Scientist: The target is a DUF6948 domain-containing protein, with this sequence: MTIIDDLKKTINDLQEVINEKKDENNLEQYEYVIVRTYSSGVFAGYLISNENREITLKQARRIWYWAGAASLSQLAMEGTSKPEECKFPCPVDKIVLSLGSNDAEIISVTKKAKKSIEEVKEWKA

The starting nanobody, numbered sequentially along its chain, is: EVQLVESGGGVVQPGGSLRLSCVASRIDIRNHGMAWYRQTPGNQRDWLATIDSEGDTSYADSVKGRFTVSRDNAKNTVYLQMNSLRPEDTALYYCRDLQDGYWGQGTLVTVSS

The two are predicted to dock like this:
């Protein structure tokens, strides 16, 4: 590769990074999901990417403990009937979940359930 | 190999309409959020519309009221109905699988007076 070809690739790579950052800031374009991982826990948030054995979420709330749903499936479809008993810490702006060789579940969340999950009060010490 | 194939692009006069299709193969999109983007040369891809697996939609302000995204899961297909087209809508239009990050190759829409 010539020096010019190397510079062109670098410019293209930088532009791609810039475009990805802009897209990540507009959350309306992404799907809201629950992710259950093997070793990193359970989160609800906007699915930014799922590639290279990494799941990236924005405005992600850890589901430390939930009540008012028999399963994560029910939580994703209906939300919680007992929001005061749930323990959802404050949302983090961005989290990257490294899966390694393990699996994760990505569960679509209904509009009703998203509202329920977002309305759970922040669990604080 | 997974493929998303857009079609329906073409040349149309301002005020016209087009319907874009995105057919997925070797991936089942029934439980995936899907989205449409567009890109002009030398610029970043701009988000236009999203449809989640439950059929709920959202739109960028620039296309709200003019564009409608829909899905037909039996045909493994997502659509973008584009009405009241303007010259600034001229772009390469892409669909995207939001769960796994796949992109189509794009279909060209030209709106010229």
């Amino acid at each position: 590769m010539t020096i010019i070809d190397d510079l062109k690739k670098t410019i293209n790579d930088l532009q791609e990074v810039i475009n990805e950052k802009k897209d990540e800031n507009n959350l309306e374009q992404y799907e809201y999901v629950i992710v259950r991982t093997y070793s990193s826990g359970v989160f609800a948030g906007y699915l930014i990417s799922n590639e290279n054995r990494e799941i990236t979420l924005k405005q992600a709330r850890r589901i430390w403990y939930w009540a008012g749903a028999a399963s994560l499936s029910q939580l994703a479809m209906e939300g919680t009937s007992k929001p005061e008993e749930c323990k959802f810490p404050c949302p983090v702006d961005k989290i990257v979940l490294s899966l390694g060789s393990n699996d994760a579940e990505i569960i679509s969340v209904t509009k009703k359930a998203k509202k329920s999950i977002e309305e759970v009060k922040e669990w604080k010490a | 190999e997974v493929q998303l194939v857009e079609s329906g692009g073409g040349v149309v006069q301002p005020g016209g309409s087009l319907r874009l299709s995105c057919v997925a193969s070797r991936i089942d999109i029934r439980n995936h959020g899907m989205a449409w983007y567009r890109q002009t040369p030398g610029n970043q891809r701009d988000w236009l519309a999203t449809i989640d697996s439950e059929g709920d939609t959202s739109y960028a302000d620039s296309v709200k009221g003019r564009f409608t995204v829909s899905r037909d899961n039996a045909k493994n297909t997502v659509y973008l109905q584009m009405n009241s087209l303007r010259p600034e809508d001229t772009a390469l239009y892409y669909c995207r699988d939001l769960q796994d990050g796949y992109w189509g190759q794009g279909t060209l829409v030209t709106v010229s007076s």

Colleague: All structures and binding changes here are computed by a model, not measured.

Scientist: The first step takes glycine 33 to methionine in CDR1. The glycine's backbone hydrogen-bonds to the target's Glu31. What happens?

Colleague: The variant comes out behind in the prediction, and the model cannot place it reliably. A long side chain may not fit so near the target.

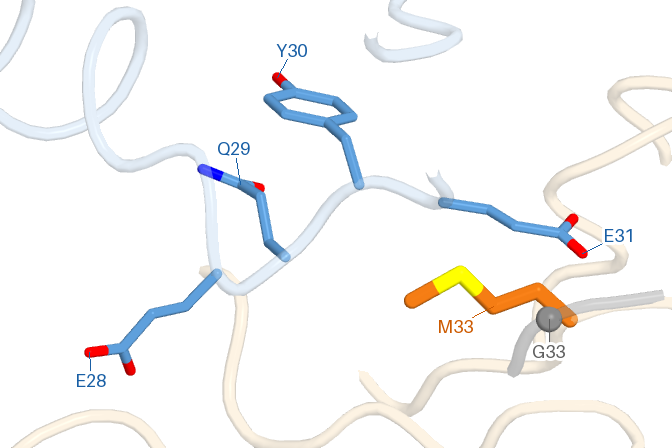
Glycine 33 to methionine near target residues Glu28 to Glu31, with the old side chain gray, the new one orange and the target blue. These views use one predicted model apiece and draw its polar contacts as dashes; the text goes by what most predictions agree on, which may be fewer bonds.

Scientist: And threonine 50 to histidine, in CDR2? The threonine rests against the target's Gln29 and hydrogen-bonds to its backbone.

Colleague: That is predicted to be damaging. No dependable binding arrangement emerges; perhaps the rigid ring cannot reproduce the hydroxyl's bond.

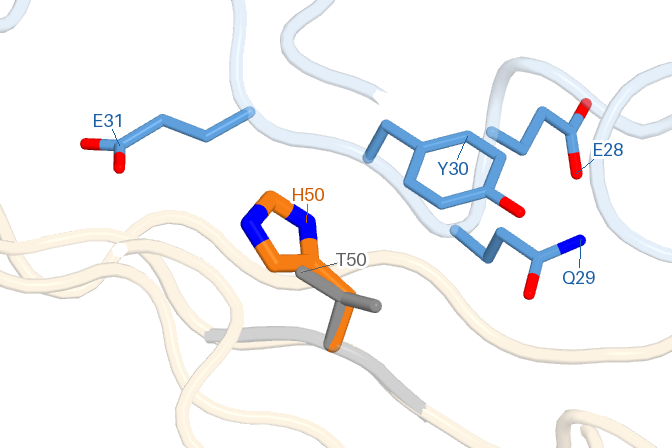
Threonine 50 to histidine, overlaid on the parent's pose near target residues Glu28 to Glu31.

Scientist: Also in CDR2, Asp56 lies against the target's Lys111. What about aspartate 56 to tryptophan?

Colleague: It is less likely to bind, by the model, and its placement is uncertain. The large double ring may be hard to accommodate.

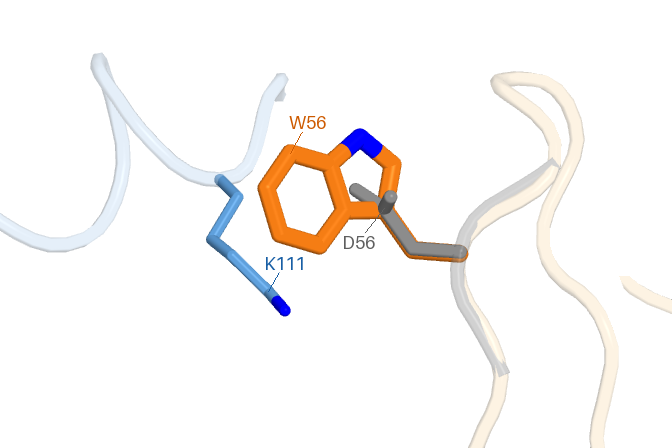
Aspartate 56 to tryptophan, overlaid on the parent's pose beside the target's Lys111.

Scientist: Back at the backbone bond to the target's Glu31, how does glycine 33 to alanine fare?

Colleague: It is predicted to bind more weakly, again without a trustworthy pose. Since even a methyl group costs something, the site probably needs glycine's small size or backbone flexibility.

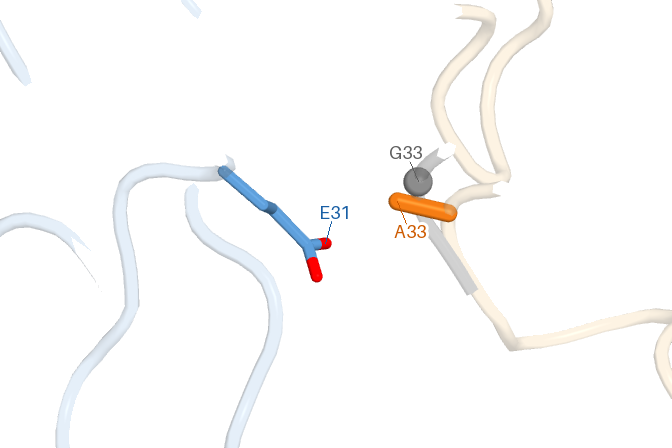
Glycine 33 to alanine beside the target's Glu31.

Scientist: Ser53 in CDR2 hydrogen-bonds to the target's Ser108. What does serine 53 to threonine do?

Colleague: It falls behind in the prediction, with no clear docking position. The hydroxyl remains, but branching next to the backbone may be awkward here.

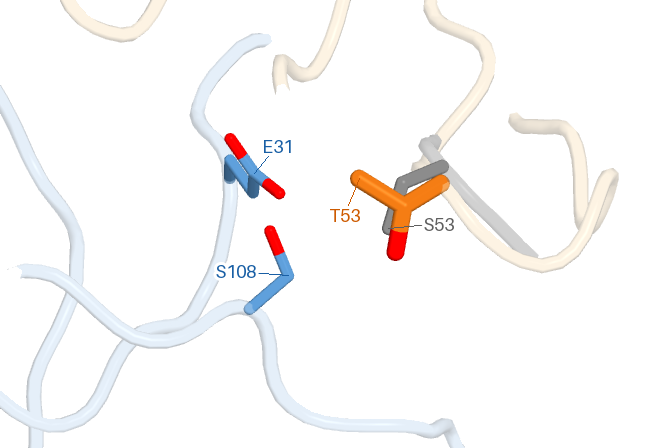
Serine 53 to threonine near the target's Glu31 and Ser108.

Scientist: Next is leucine 98 to arginine in CDR3. The leucine only grazes the target's Gln29, Tyr30, Glu31 and Leu47.

Colleague: The substitution is predicted to be damaging. The model settles on no convincing complex, so contacts cannot tell us why.

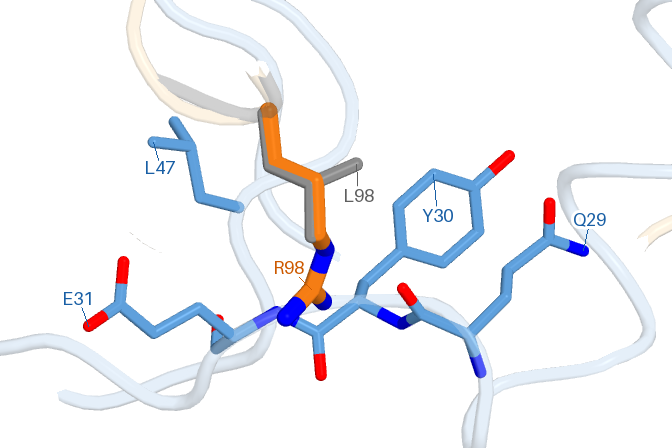
Leucine 98 to arginine, overlaid on the parent's pose near the target's Gln29, Tyr30, Glu31 and Leu47.

Scientist: And leucine 98 to phenylalanine, keeping that light contact hydrophobic?

Colleague: Also less likely to bind, by the model, and also unreliably placed. Both replacements are larger than leucine, so space may be limited.

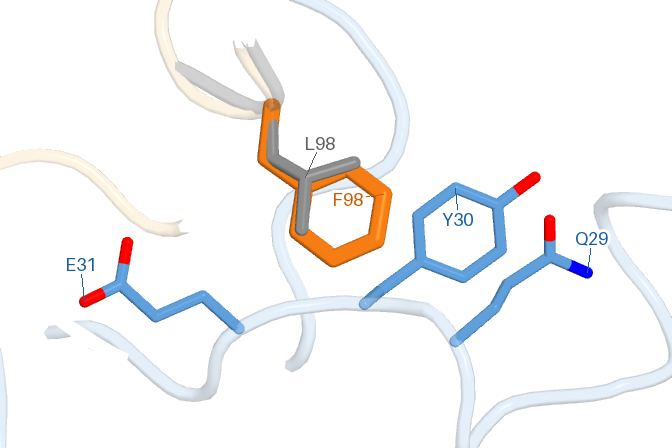
Leucine 98 to phenylalanine, overlaid on the parent's pose near the target's Gln29, Tyr30 and Glu31.

Scientist: What about glutamine 99 to arginine? This CDR3 glutamine sits against the target's Leu47 and Ile106, and its backbone hydrogen-bonds to the target's Asn50.

Colleague: It comes out far ahead in the prediction and becomes the parent. Arg99 keeps the Ile106 contact, forms a salt bridge with the target's Glu31 and hydrogen-bonds to its Ser108. The long chain and charged tip seem to suit this mixed hydrophobic and acidic patch. That apparently outweighs losing the packing of binder Gln44 on target Lys22 and binder Asp52 on Glu31.

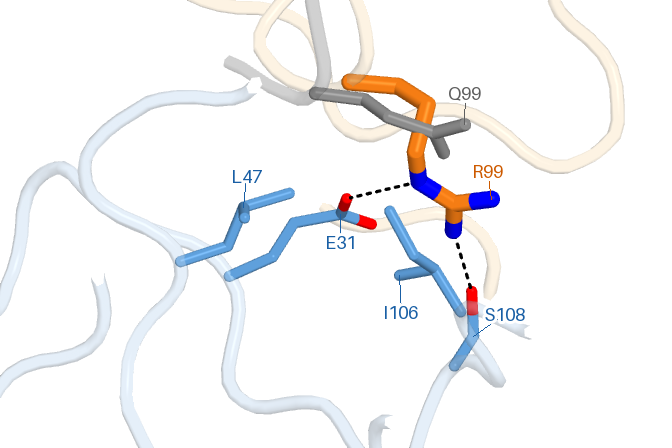
Glutamine 99 to arginine among the target's Glu31, Leu47, Ile106 and Ser108.

Scientist: On that parent, take serine 53 to phenylalanine, removing the hydroxyl that bonds to the target's Ser108.

Colleague: This is predicted to be advantageous and is carried forward with Arg99. The ring lies across the target's Met77, Ser108, Val109 and Thr110, probably burying surface that serine could not reach. The binder's Glu54 also gains a hydrogen bond to the target's Lys111 backbone, and Leu98 now packs against the target's Glu31.

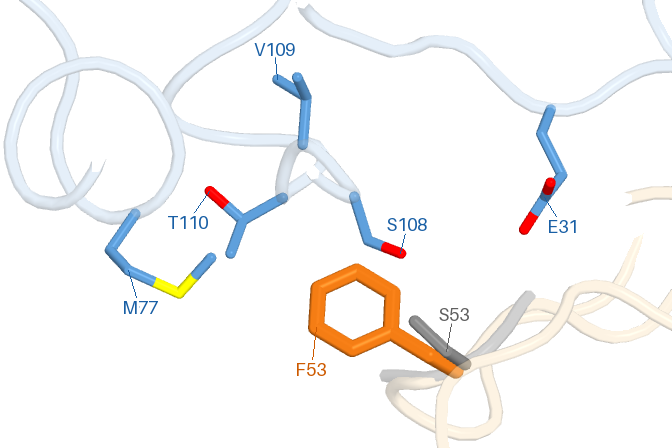
Serine 53 to phenylalanine near the target's Met77, Ser108, Val109 and Thr110.

Scientist: With the ring on that patch, what follows from phenylalanine 53 to arginine?

Colleague: It is predicted to bind much more weakly. Arg53 only brushes the target's Met77 and Ser108. The binder also loses Arg99's salt bridge, Thr50's packing on target Gln29 and Ser58's hydrogen bond to the target's Glu28 backbone. A flexible, charged chain likely suits this patch poorly and unsettles the wider interface.

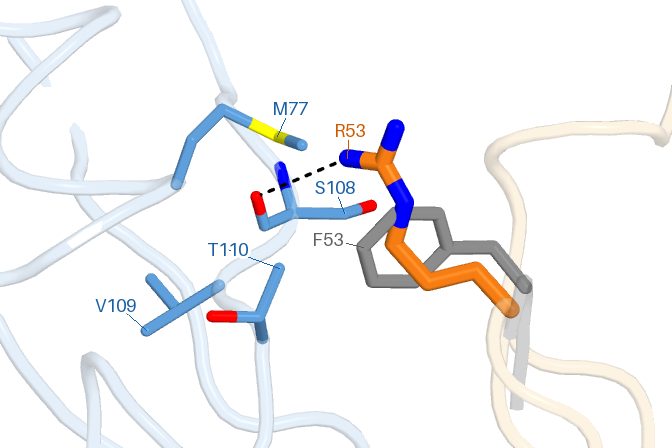
Phenylalanine 53 to arginine near the target's Met77, Ser108, Val109 and Thr110.

Scientist: Thr57 in CDR2 hardly reaches the target's Lys111. Does threonine 57 to serine matter?

Colleague: It is predicted to be tolerated, about level with the parent, which stays. Ser57 makes no lasting target contact, so the missing methyl probably contributed little.

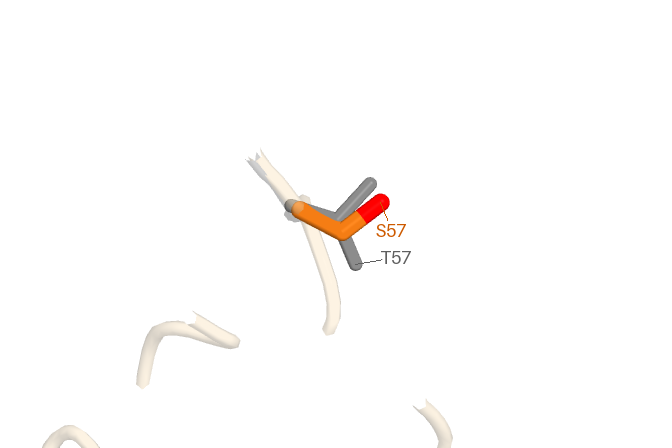
Threonine 57 to serine, with no target residue close enough to draw.

Scientist: And phenylalanine 53 to threonine, where the ring covers the target's Met77 and Ser108 to Thr110?

Colleague: That comes out behind in the prediction. Thr53 packs against Ser108 alone, seemingly too short to span the patch. Hydrogen bonds from the binder's Asn31 backbone to Ser108, and from its Glu54 to target Lys111, disappear too.

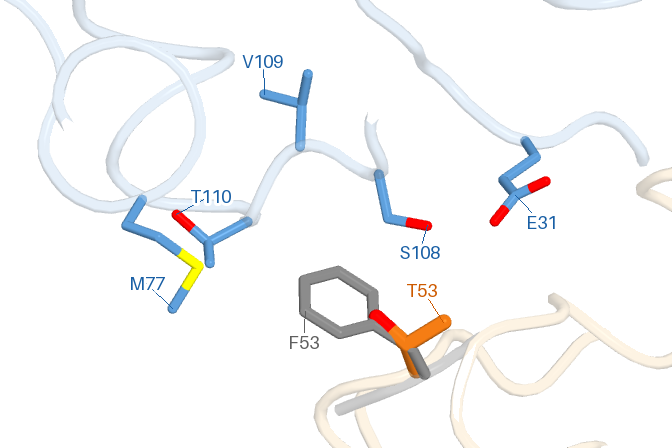
Phenylalanine 53 to threonine near the target's Met77, Ser108, Val109 and Thr110.

Scientist: Now arginine 99 to leucine. The arginine engages the target's Glu31, Ile106 and Ser108.

Colleague: The variant is less likely to bind, by the model. Leu99 still touches Ile106 and its backbone bonds to the target's Asn50, but it cannot supply the salt bridge or the Ser108 bond. The binder's Phe53 also leaves target Met77, and Ser58 loses its bond to target Glu28. With glutamine behind as well, the positive tip looks important.

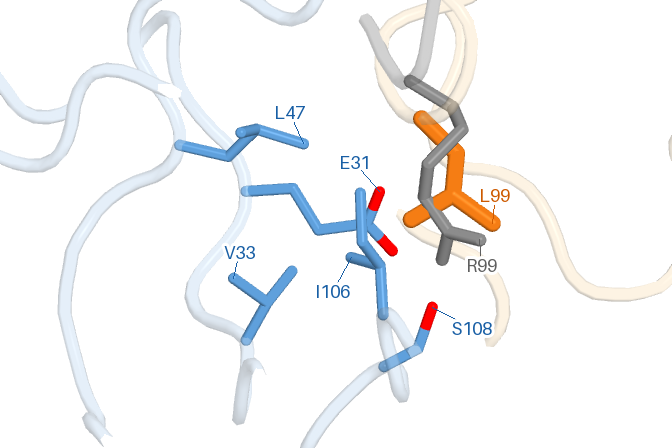
Arginine 99 to leucine among the target's Glu31, Val33, Leu47, Ile106 and Ser108.

Scientist: Asp56 still rests on the target's Lys111. How does aspartate 56 to tyrosine do?

Colleague: The prediction is essentially unchanged, and the parent stays. Tyr56 packs against the same lysine, while the binder's Phe53 loses touch with target Met77. So the negative charge seems dispensable. Tryptophan's setback may reflect its greater bulk or the earlier parent.

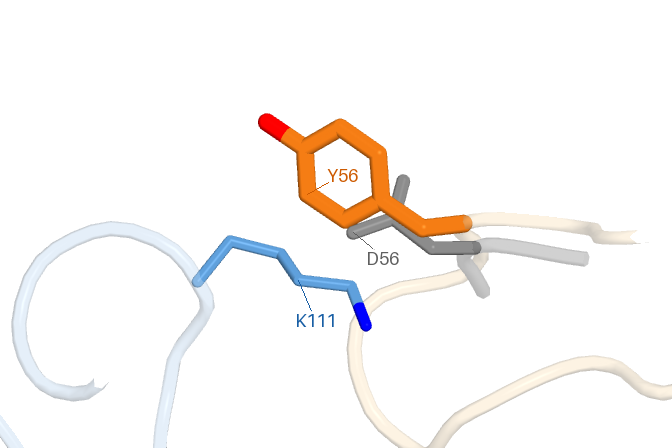
Aspartate 56 to tyrosine beside the target's Lys111.

Scientist: What about histidine 32 to alanine in CDR1? The histidine makes only faint contact with the target's Glu31.

Colleague: It is predicted to be damaging. Ala32 touches Glu31 just as faintly. The binder's Asp100 gains a hydrogen bond to target Asn50, but Ser58 loses its bond to target Glu28 and Leu98 its packing on Glu31. The histidine may help shape the binding loops.

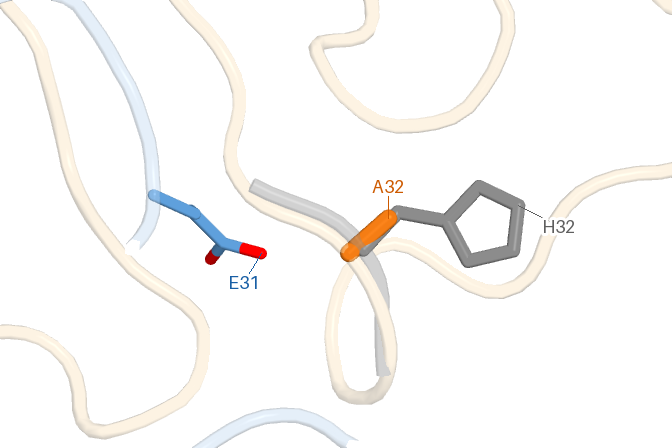
Histidine 32 to alanine beside the target's Glu31.

Scientist: Next door, the binder's Asn31 hydrogen-bonds through its backbone to the target's Ser108. And asparagine 31 to methionine?

Colleague: Predicted to bind more weakly. Met31 only skims Ser108, and the binder's Thr50 and Leu98 stop packing against the target's Gln29 and Glu31, respectively. Methionine has the same backbone atoms, so the lost bond suggests a shift in the loop.

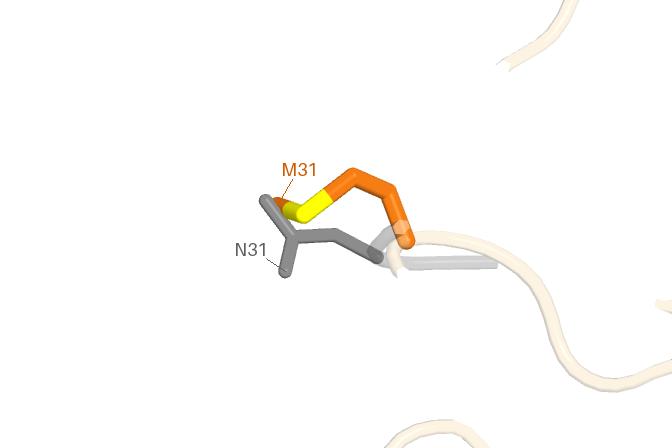
Asparagine 31 to methionine, with no target residue close enough to draw.

Scientist: Phenylalanine 53 to tyrosine adds a hydroxyl to the ring lying on the target's Met77 and Ser108 to Thr110. How does it compare?

Colleague: It comes out behind in the prediction. Of those contacts, Tyr53 keeps only Ser108. The hydroxyl may be too polar, or make the side chain too long, to sit as phenylalanine does.

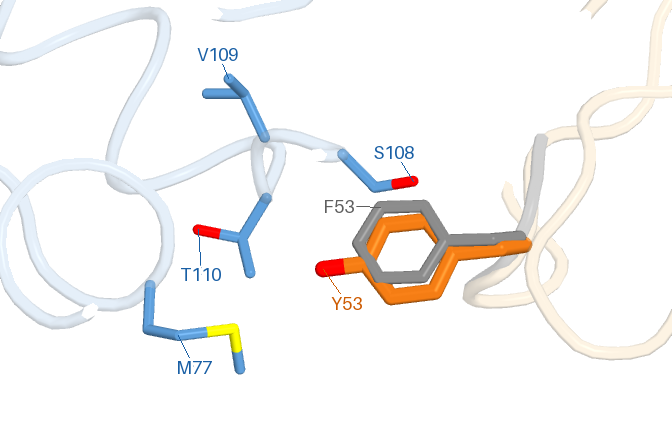
Phenylalanine 53 to tyrosine near the target's Met77, Ser108, Val109 and Thr110.

Scientist: And threonine 50 to arginine, replacing the residue that packs against and bonds to the target's Gln29?

Colleague: That is predicted to be tolerated, with no clear gain, so the parent stays. Arg50 hydrogen-bonds to the target's Glu28 backbone and lies along Glu28, Gln29 and Tyr30. The binder's Ser58 trades its bond to that backbone for another to Glu28. Flexibility may let arginine adapt where histidine did not, though their parents differ.

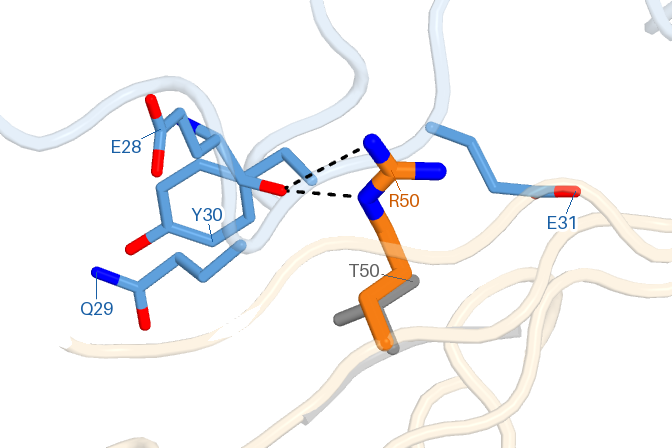
Threonine 50 to arginine near target residues Glu28 to Glu31.

Scientist: Which design is best overall?

Colleague: The one combining glutamine 99 to arginine with serine 53 to phenylalanine. It comes out far ahead of the start in the prediction, with a moderately confident interface. Its sequence is: EVQLVESGGGVVQPGGSLRLSCVASRIDIRNHGMAWYRQTPGNQRDWLATIDFEGDTSYADSVKGRFTVSRDNAKNTVYLQMNSLRPEDTALYYCRDLRDGYWGQGTLVTVSS

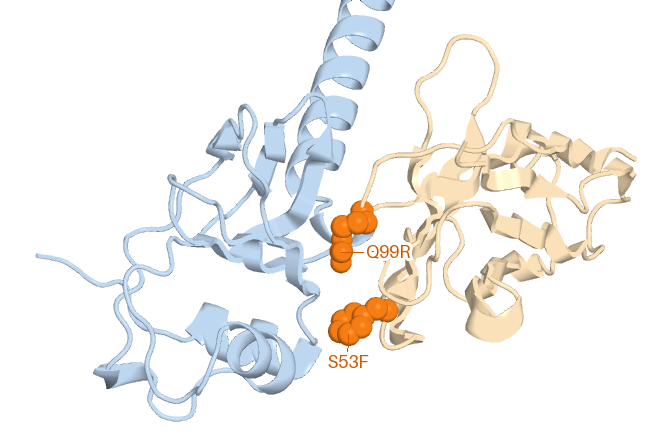
The final complex, with the target pale blue, the binder pale orange and the side chains that differ from the start as orange spheres.

Scientist: So what does this target want from a binder?

Colleague: The predictions favor a long, positive side chain at binder position 99, reaching the target's Glu31, Ile106 and Ser108. At 53 they favor a nonpolar aromatic ring covering the target's Met77 and Ser108 to Thr110, over charged or hydroxyl-bearing alternatives.

They also favor keeping the binder's Asn31, His32, Gly33 and Leu98, and avoiding added bulk at 33 and 98. The framework's Tyr37 and Trp47 hold the target's Gln29 region, though neither is varied here. There is some latitude for threonine or arginine at 50, aspartate or tyrosine at 56, and threonine or serine at 57, but the predictions give no support to histidine at 50 or tryptophan at 56.